User: The target is the viral Terminal repeat-encoded protein.

Target sequence: MLKMKINQLNNAKKLYETLFAIEFDSTIEEDWTIDNDSLEAKLFLELSDEGKKVYAMSHAKQWANIVMDMEEEEYRSYYGNDLDYILEEM

Starting minibinder: PKEYYRKKFEEARGDKGRFLAVLTELGREILAKVLEFPFEGPYNPYIVLKSLRRIEIILQRGDFDRAIDEALDLVEKVFEN

Backbone model:
């Protein structure tokens, strides 16, 4: 019996959109100057506001797509029950 | 741009600080290119920065051979596809 992937759930589209918004906002709101002296942080901080938004969209899309391909067990390791209100609960 | 960066990284071999400076220059050039056409090709700013993070980790371990190979592979894939 195959395990179900997150993208097979009834409200998968709504979950995708919610995950995208969370990751986008988190990326934009993060203080990249705290405890981060990596080349990644340095170059991110040098980006224009538009470039930072393109980075955040790219990250959020990739992460949301990764989550959509997860099986439930892996999803629970990241989110527990935090987003159950979106999953089709009666 | 592969021949240019190959020479620059080889000149920086054994010197983590100088290698990182070349990698920073490369990163700025790739990001500028990708951001001009953000919806074309397989690269976006997130993937670019993630690739540069991996190269920096290899560099910090002192593996200049692998760091050069990975950096030049990135150059080839971004500029010569």
């Amino acid at each position: 019996m195959l395990k179900m992937k997150i993208n097979q759930l009834n409200n998968a589209k709504k979950l995708y959109e919610t995950l995208f918004a969370i990751e986008f906002d988190s990326t934009i709101e993060e203080d990249w100057t705290i405890d981060n002296d990596s080349l990644e942080a340095k170059l991110f901080l040098e980006l224009s506001d538009e470039g930072k938004k393109v980075y955040a969209m790219s990250h959020a899309k990739q992460w949301a797509n990764i989550v959509m391909d997860m099986e439930e067990e892996e999803y629970r390791s990241y989110y527990g029950n935090d987003l159950d209100y979106i999953l089709e609960e009666m | 741009p592969k021949e240019y960066y190959r020479k620059k990284f080889e000149e920086a071999r054994g010197d983590k600080g100088r290698f990182l400076a070349v990698l920073t220059e490369l990163g700025r050039e790739i990001l500028a290119k990708v951001l001009e056409f953000p919806f074309e090709g397989p690269y976006n700013p997130y993937i670019v920065l993630k690739s540069l993070r991996r190269i920096e980790i290899i560099l910090q371990r002192g593996d200049f051979d692998r760091a050069i190979d990975e950096a030049l592979d990135l150059v080839e894939k971004v500029f010569e596809n």

Model: All structures and effects on binding here are a model's predictions, presumably reasonable guesses, and none is measured.

User: The first trial changes the binder's E to A at position 40, N to D at 44 and E to Q at 56. Does that improve, impair or maintain binding?

Model: It likely impairs binding, so the start remains the reference, the best design so far. Binder position 40 has no lasting contact either way. D44 hydrogen-bonds to target S58, which N44 rested against, and Q56 adds a bond to the target's D37 backbone. However, binder L49 loses target F44, and that nonpolar contact may matter more than the added bonds.

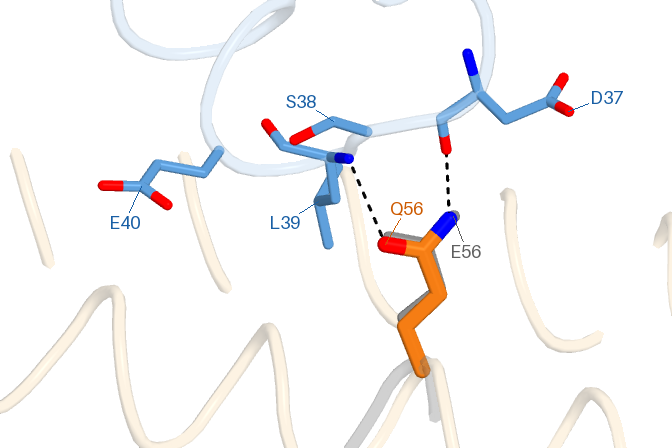
E to Q at binder position 56 beside target D37, S38, L39 and E40, with the old side chain gray, the new orange and the target blue. Each close-up shows one of several predicted models, with close polar atoms joined by dashes; some don't hold up in repeat predictions, and the text doesn't count them.

User: My colleague thinks L to F at position 20 with L to Y at 49 binds more poorly than the reference. Is that so?

Model: Yes, predicted binding is far worse, with no reliable placement of the binder. Its L20 only grazed target L39, but L49 nestled among target E40, L43, F44 and Y55. Tyrosine may be too bulky there, though either substitution could be responsible.

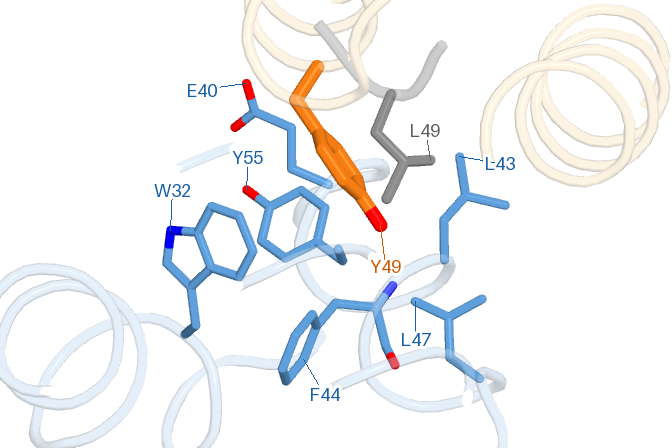
L to Y at position 49, near target L43, F44 and Y55.

User: True or false: I to L at position 47 changes binding very little.

Model: True, as predicted, and the reference stays. Leucine sits against target Q62, which isoleucine only brushed, and binder E56 gains target S38, to no evident benefit.

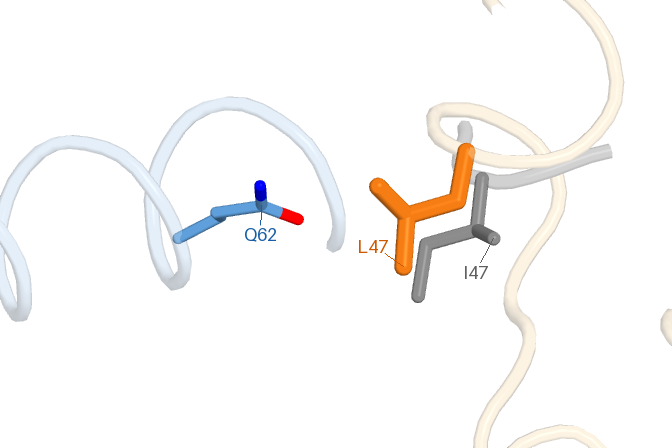
I to L at position 47, beside target Q62.

User: What do you expect from R to S at position 28, Y to H at 46 and R to S at 53?

Model: Predicted binding falls sharply. The short serines give up salt bridges, from binder R28 to target E46 and from R53 to target E40. H46 keeps tyrosine's neighbors and hydrogen-bonds to target Q62, but binder L35 loses target G51 and V54. The losses may add up.

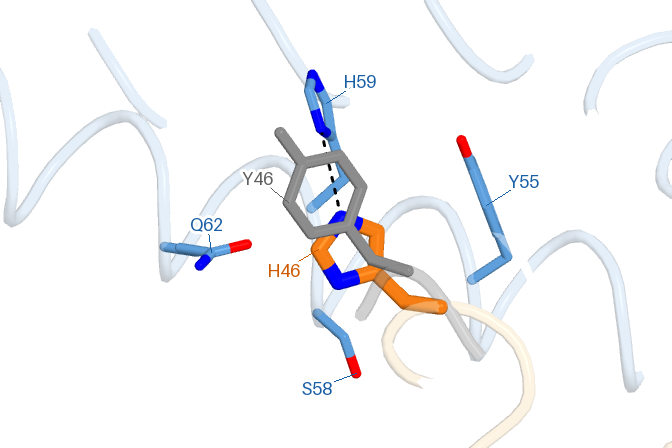
Y to H at position 46, among target Y55, S58, H59 and Q62.

User: Is my colleague right that I to L at position 30 weakens binding?

Model: No, it is predicted to bind more strongly and becomes the reference. Neither residue, in the binder's second helix, keeps contact with the target. Yet binder L31 gains target L47, P38 gains target V54, and F39 gains target M57. Leucine may settle the helix and following loop into a closer fit.

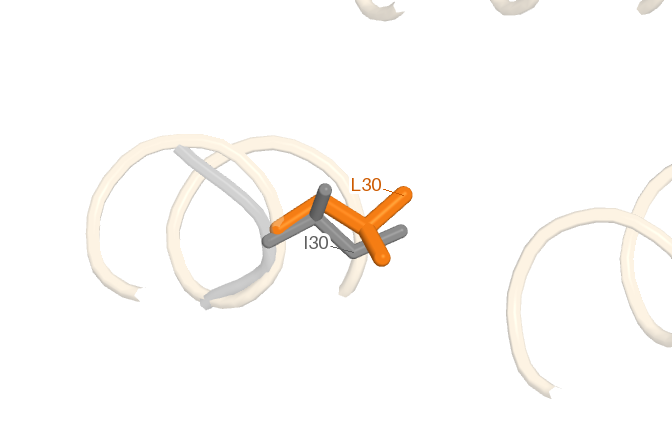
I to L at position 30, with no target residue close enough to draw.

User: True or false: R to H at position 28 with L to H at 35 makes little difference.

Model: False; predicted binding improves, and both are carried forward. Binder R28 formed a salt bridge with target E46 but lay near the like-charged K42. H28 hydrogen-bonds to that glutamate and leans on target L43, plausibly easing the repulsion. H35 trades leucine's contacts with target G51 and V54 for L47 and a hydrogen bond to the S48 backbone, while binder F39 gains target E50 and G51. Neither histidine can take sole credit.

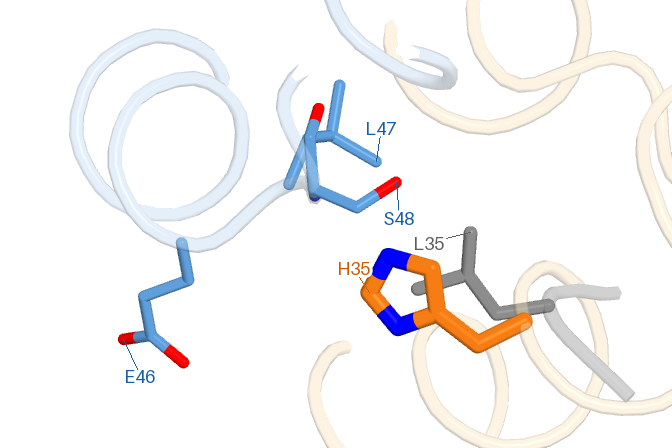
L to H at position 35 near target E46, L47 and S48, with the old binder overlaid on the new pose.

User: Estimate the effect of L to V at position 23, L to F at 31 and Y to F at 46.

Model: They likely impair binding greatly. Binder V23 still meets target L39, and F46 keeps tyrosine's neighbors without its hydrogen bond to target Q62. F31 touches target L43 in place of E46, and binder H35 loses its hold on target L47 and S48. The larger ring at 31 may displace that histidine.

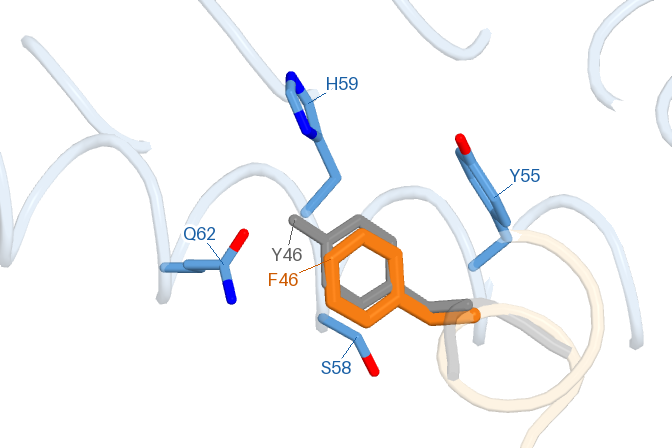
Y to F at position 46, among target Y55, S58, H59 and Q62.

User: My colleague expects poorer binding from K to L at position 50 with L to Y at 52. Do you agree?

Model: Yes, the prediction is much worse. Binder K50 loses its salt bridge to target E40, and the pose shifts, putting L50 against target S58, H59 and Q62. Y52 presses on target L39, which leucine only skimmed, while binder T24 loses it. Lost charge pairing and added bulk could both contribute.

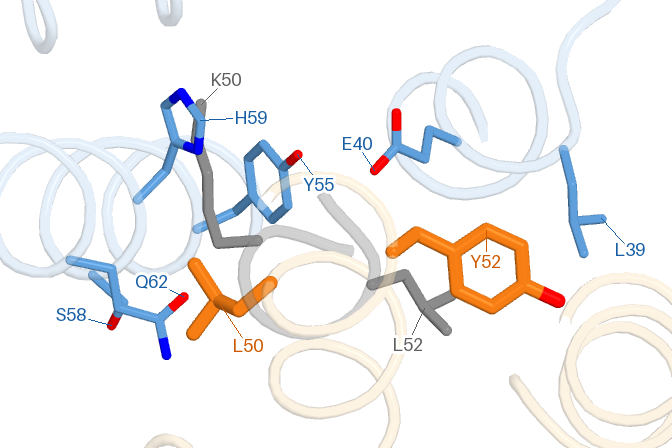
K to L at 50 and L to Y at 52 near target L39, E40 and Y55, with the old binder overlaid on the new pose.

User: True or false: F to H at position 37 leaves binding much the same.

Model: True, by the prediction, so the reference is unchanged. Neither ring makes lasting contact with the target from this binder loop.

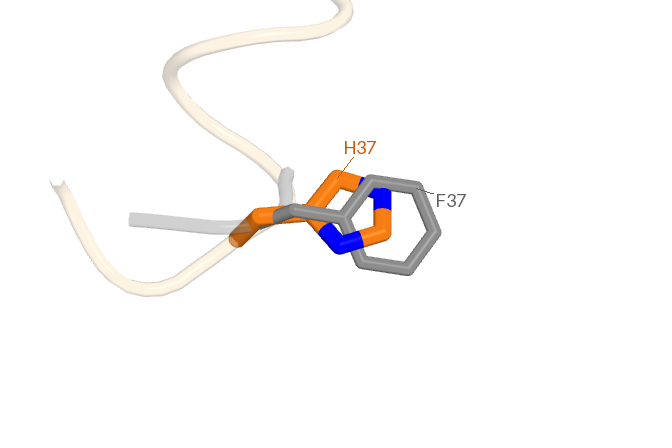
F to H at position 37, with no target residue in range.

User: How does the binder fare with L to V at position 49, R to H at 53 and E to K at 56?

Model: It likely binds far worse, and the model cannot place it with confidence. Valine shortens binder L49's reach into its hydrophobic patch, histidine replaces an arginine lying along target S38 and E40, and lysine cannot accept the hydrogen bond E56 presumably took from the target's L39 backbone. Any of these could matter.

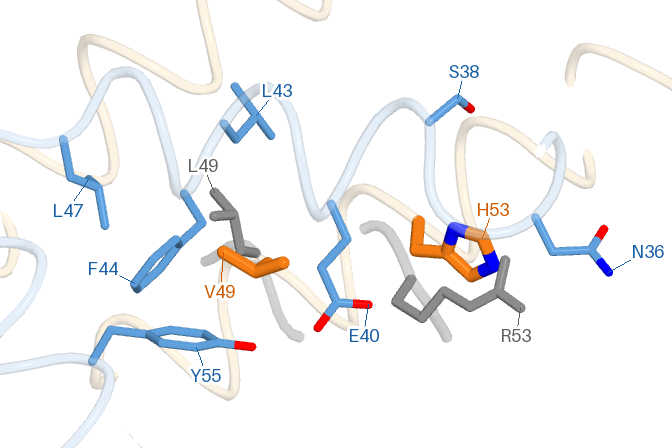
L to V at 49 and R to H at 53, near target S38, E40, L43 and F44.

User: Does F to Y at position 39 with N to F at 44 weaken binding, as my colleague suspects?

Model: Yes, predicted binding is weaker. Binder F39 covered target E50, G51 and V54, and N44 hydrogen-bonded to target S58. Neither replacement holds a contact, so the loop seems to lose its grip despite the larger side chains.

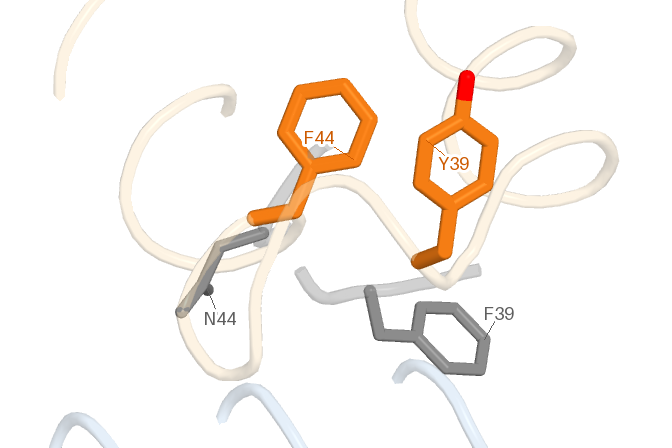
F to Y at 39 and N to F at 44, with the old binder overlaid on the new pose and no target residue in range.

User: True or false: L to N at position 49 hardly affects binding.

Model: False; predicted binding deteriorates greatly. Asparagine hydrogen-bonds to the target's E40 backbone but loses target L43 and F44, and binder K50 loses its salt bridge. Since the size is similar, this substitution suggests that the site needs a nonpolar side chain.

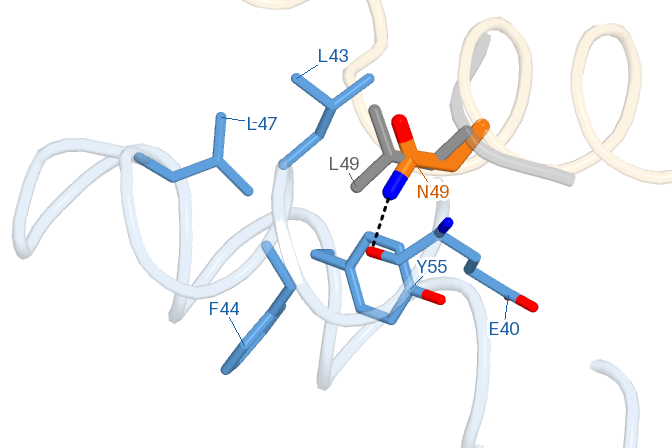
L to N at position 49, near target E40, L43, F44 and Y55.

User: Would K to E at position 2 improve, impair or maintain binding?

Model: It likely maintains binding and is not kept. The charge reverses in the binder's first helix, where neither residue engages the target.

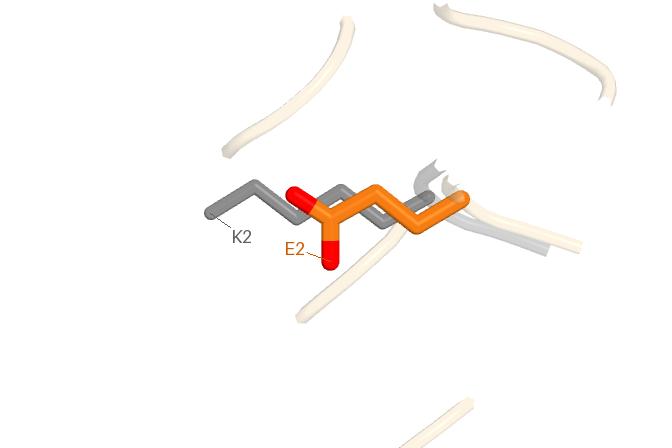
K to E at position 2, with no target residue nearby.

User: My colleague predicts weaker binding for G to E at position 27, N to I at 44 and K to E at 50. Your opinion?

Model: The prediction agrees: far weaker, with no dependable docking. Binder G27 lay just within reach of target L43, perhaps leaving no room for glutamate. I44 cannot make asparagine's side-chain hydrogen bond to target S58, and E50 would put a negative charge by target E40, formerly the lysine's partner.

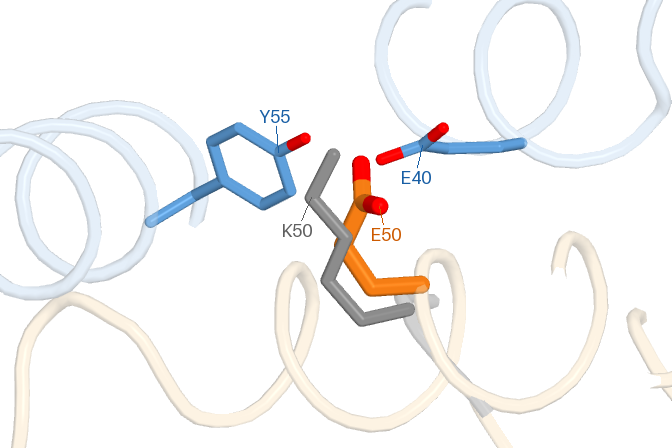
K to E at position 50 near target E40 and Y55, with the variant overlaid on the earlier pose.

User: True or false: H to R at position 28, H to L at 35 and P to I at 45 change binding very little.

Model: False; predicted binding drops steeply. Binder R28 regains its salt bridge but again sits near target K42, and L35 lacks the bond to the target's S48 backbone. At the start of the third helix, I45 keeps proline's contacts except target G51. Undoing the histidines probably hurts, and losing the rigid proline may too.

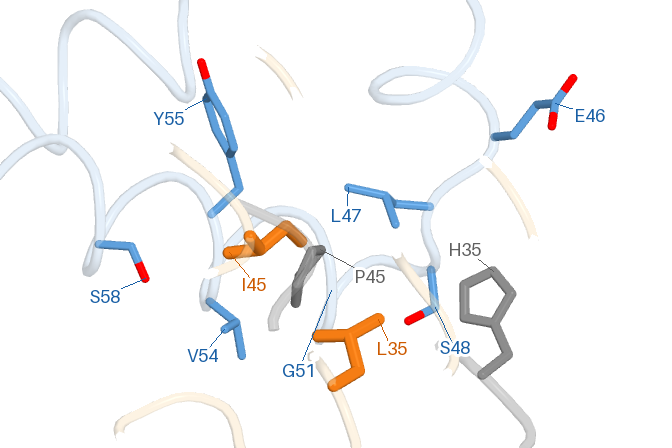
P to I at 45 and H to L at 35, near target L47, S48, G51 and V54.

User: Estimate the effect of F to H at position 37, Y to F at 46 and I to L at 47.

Model: They likely improve binding, giving a new reference. Binder positions 37 and 47 have no steady contact before or after. F46 stays against target Y55, S58, H59 and Q62, without the hydrogen bond to Q62. The contacts do not explain the gain. The substitutions at 37 and 47 were each neutral alone in earlier references, which hints at F46 without isolating it. Its earlier poor showing probably came from the accompanying changes at 23 and 31.

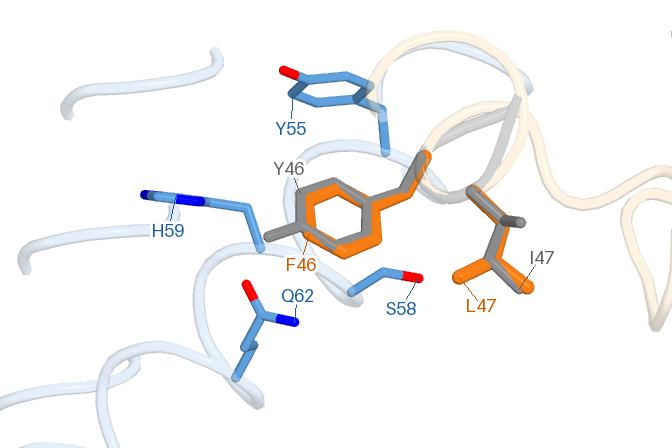
Y to F at 46 and I to L at 47, near target Y55, S58, H59 and Q62.

User: Is my colleague correct that T to Y at position 24 with R to L at 53 binds more poorly?

Model: No, predicted binding is comparable, and the reference stands. Binder Y24 meets target L39 as threonine did, and L53 keeps target E40 while losing S38. Arginine formed no salt bridge in this reference, which may explain why it can be spared.

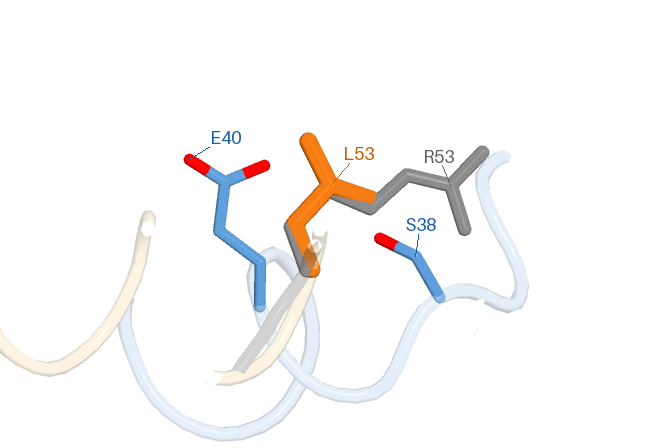
R to L at position 53, beside target S38 and E40.

User: True or false: L to G at position 52 has little effect.

Model: False; predicted binding is far poorer, and no trustworthy pose emerges. Binder L52 only grazed target L43, so its role is probably structural. Glycine destabilizes helices and may leave a cavity behind the binding face.

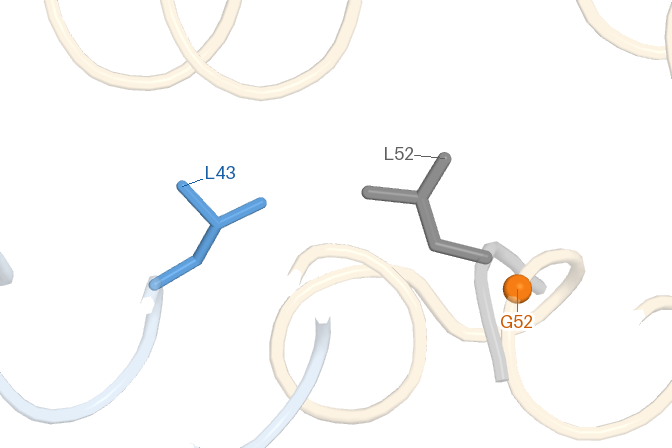
L to G at position 52 near target L43, with the variant overlaid on the earlier pose.

User: Does F to W at position 46 improve, impair or maintain binding?

Model: It likely impairs binding severely. Tryptophan keeps the same target neighbors, and its backbone hydrogen-bonds to target S58. But binder H35 loses target L47 and S48, and L31 loses target E46. The larger ring may tilt the binder away from those contacts.

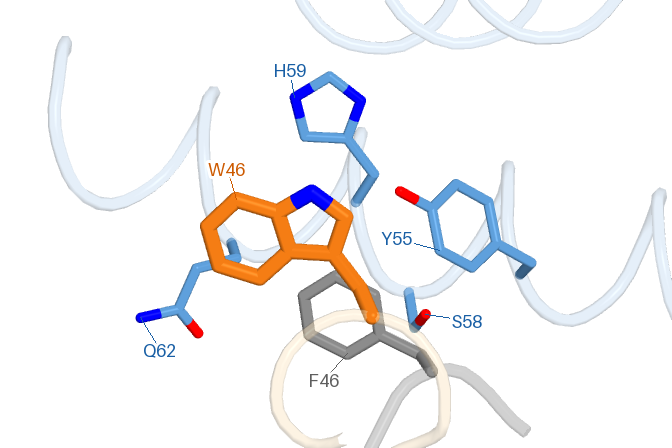
F to W at position 46, among target Y55, S58, H59 and Q62.

User: Which design is best overall, and what does this target want?

Model: The best carries H28, L30, H35, H37, F46 and L47. It is predicted to bind far better than the start, with a confidently modelled interface.

Final sequence: PKEYYRKKFEEARGDKGRFLAVLTELGHELLAKVHEHPFEGPYNPFLVLKSLRRIEIILQRGDFDRAIDEALDLVEKVFEN

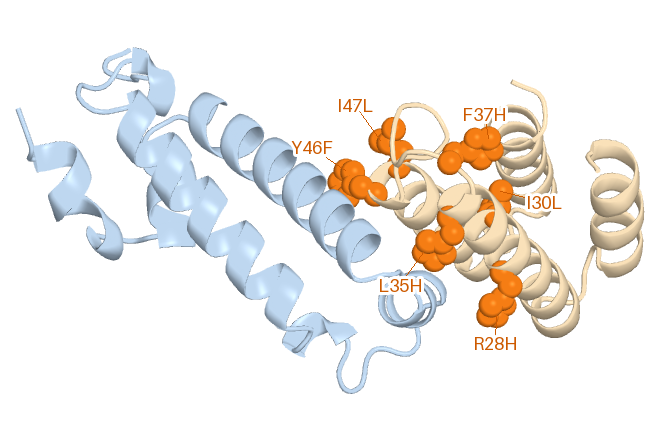
The final complex, with the target pale blue, the binder pale orange and side chains differing from the start as orange spheres.

The predictions favor nonpolar side chains of well-matched size: binder L49 against target L43, F44 and Y55, F46 against target Y55 through Q62, and L31, F39 and P45 over the target's L47 to V54 stretch. Binder L23 and T24 cover target L39, while L30 and L52 seem to support the interface from behind.

Around these, they favor polar partners: histidines at binder 28 and 35 for target E46 and the S48 backbone, N44 for target S58, K50 for target E40, and E56 for the target's L39 backbone. Binder positions 2, 24, 37, 47 and 53 tolerate some change.

They argue most clearly against asparagine at binder 49, tryptophan at 46 and glycine at 52. Less certainly, since these came with other substitutions, they discourage larger rings at 31, 49 and 52 and removing the positive charge at 50. An added hydrogen bond does not appear to repay lost nonpolar fit.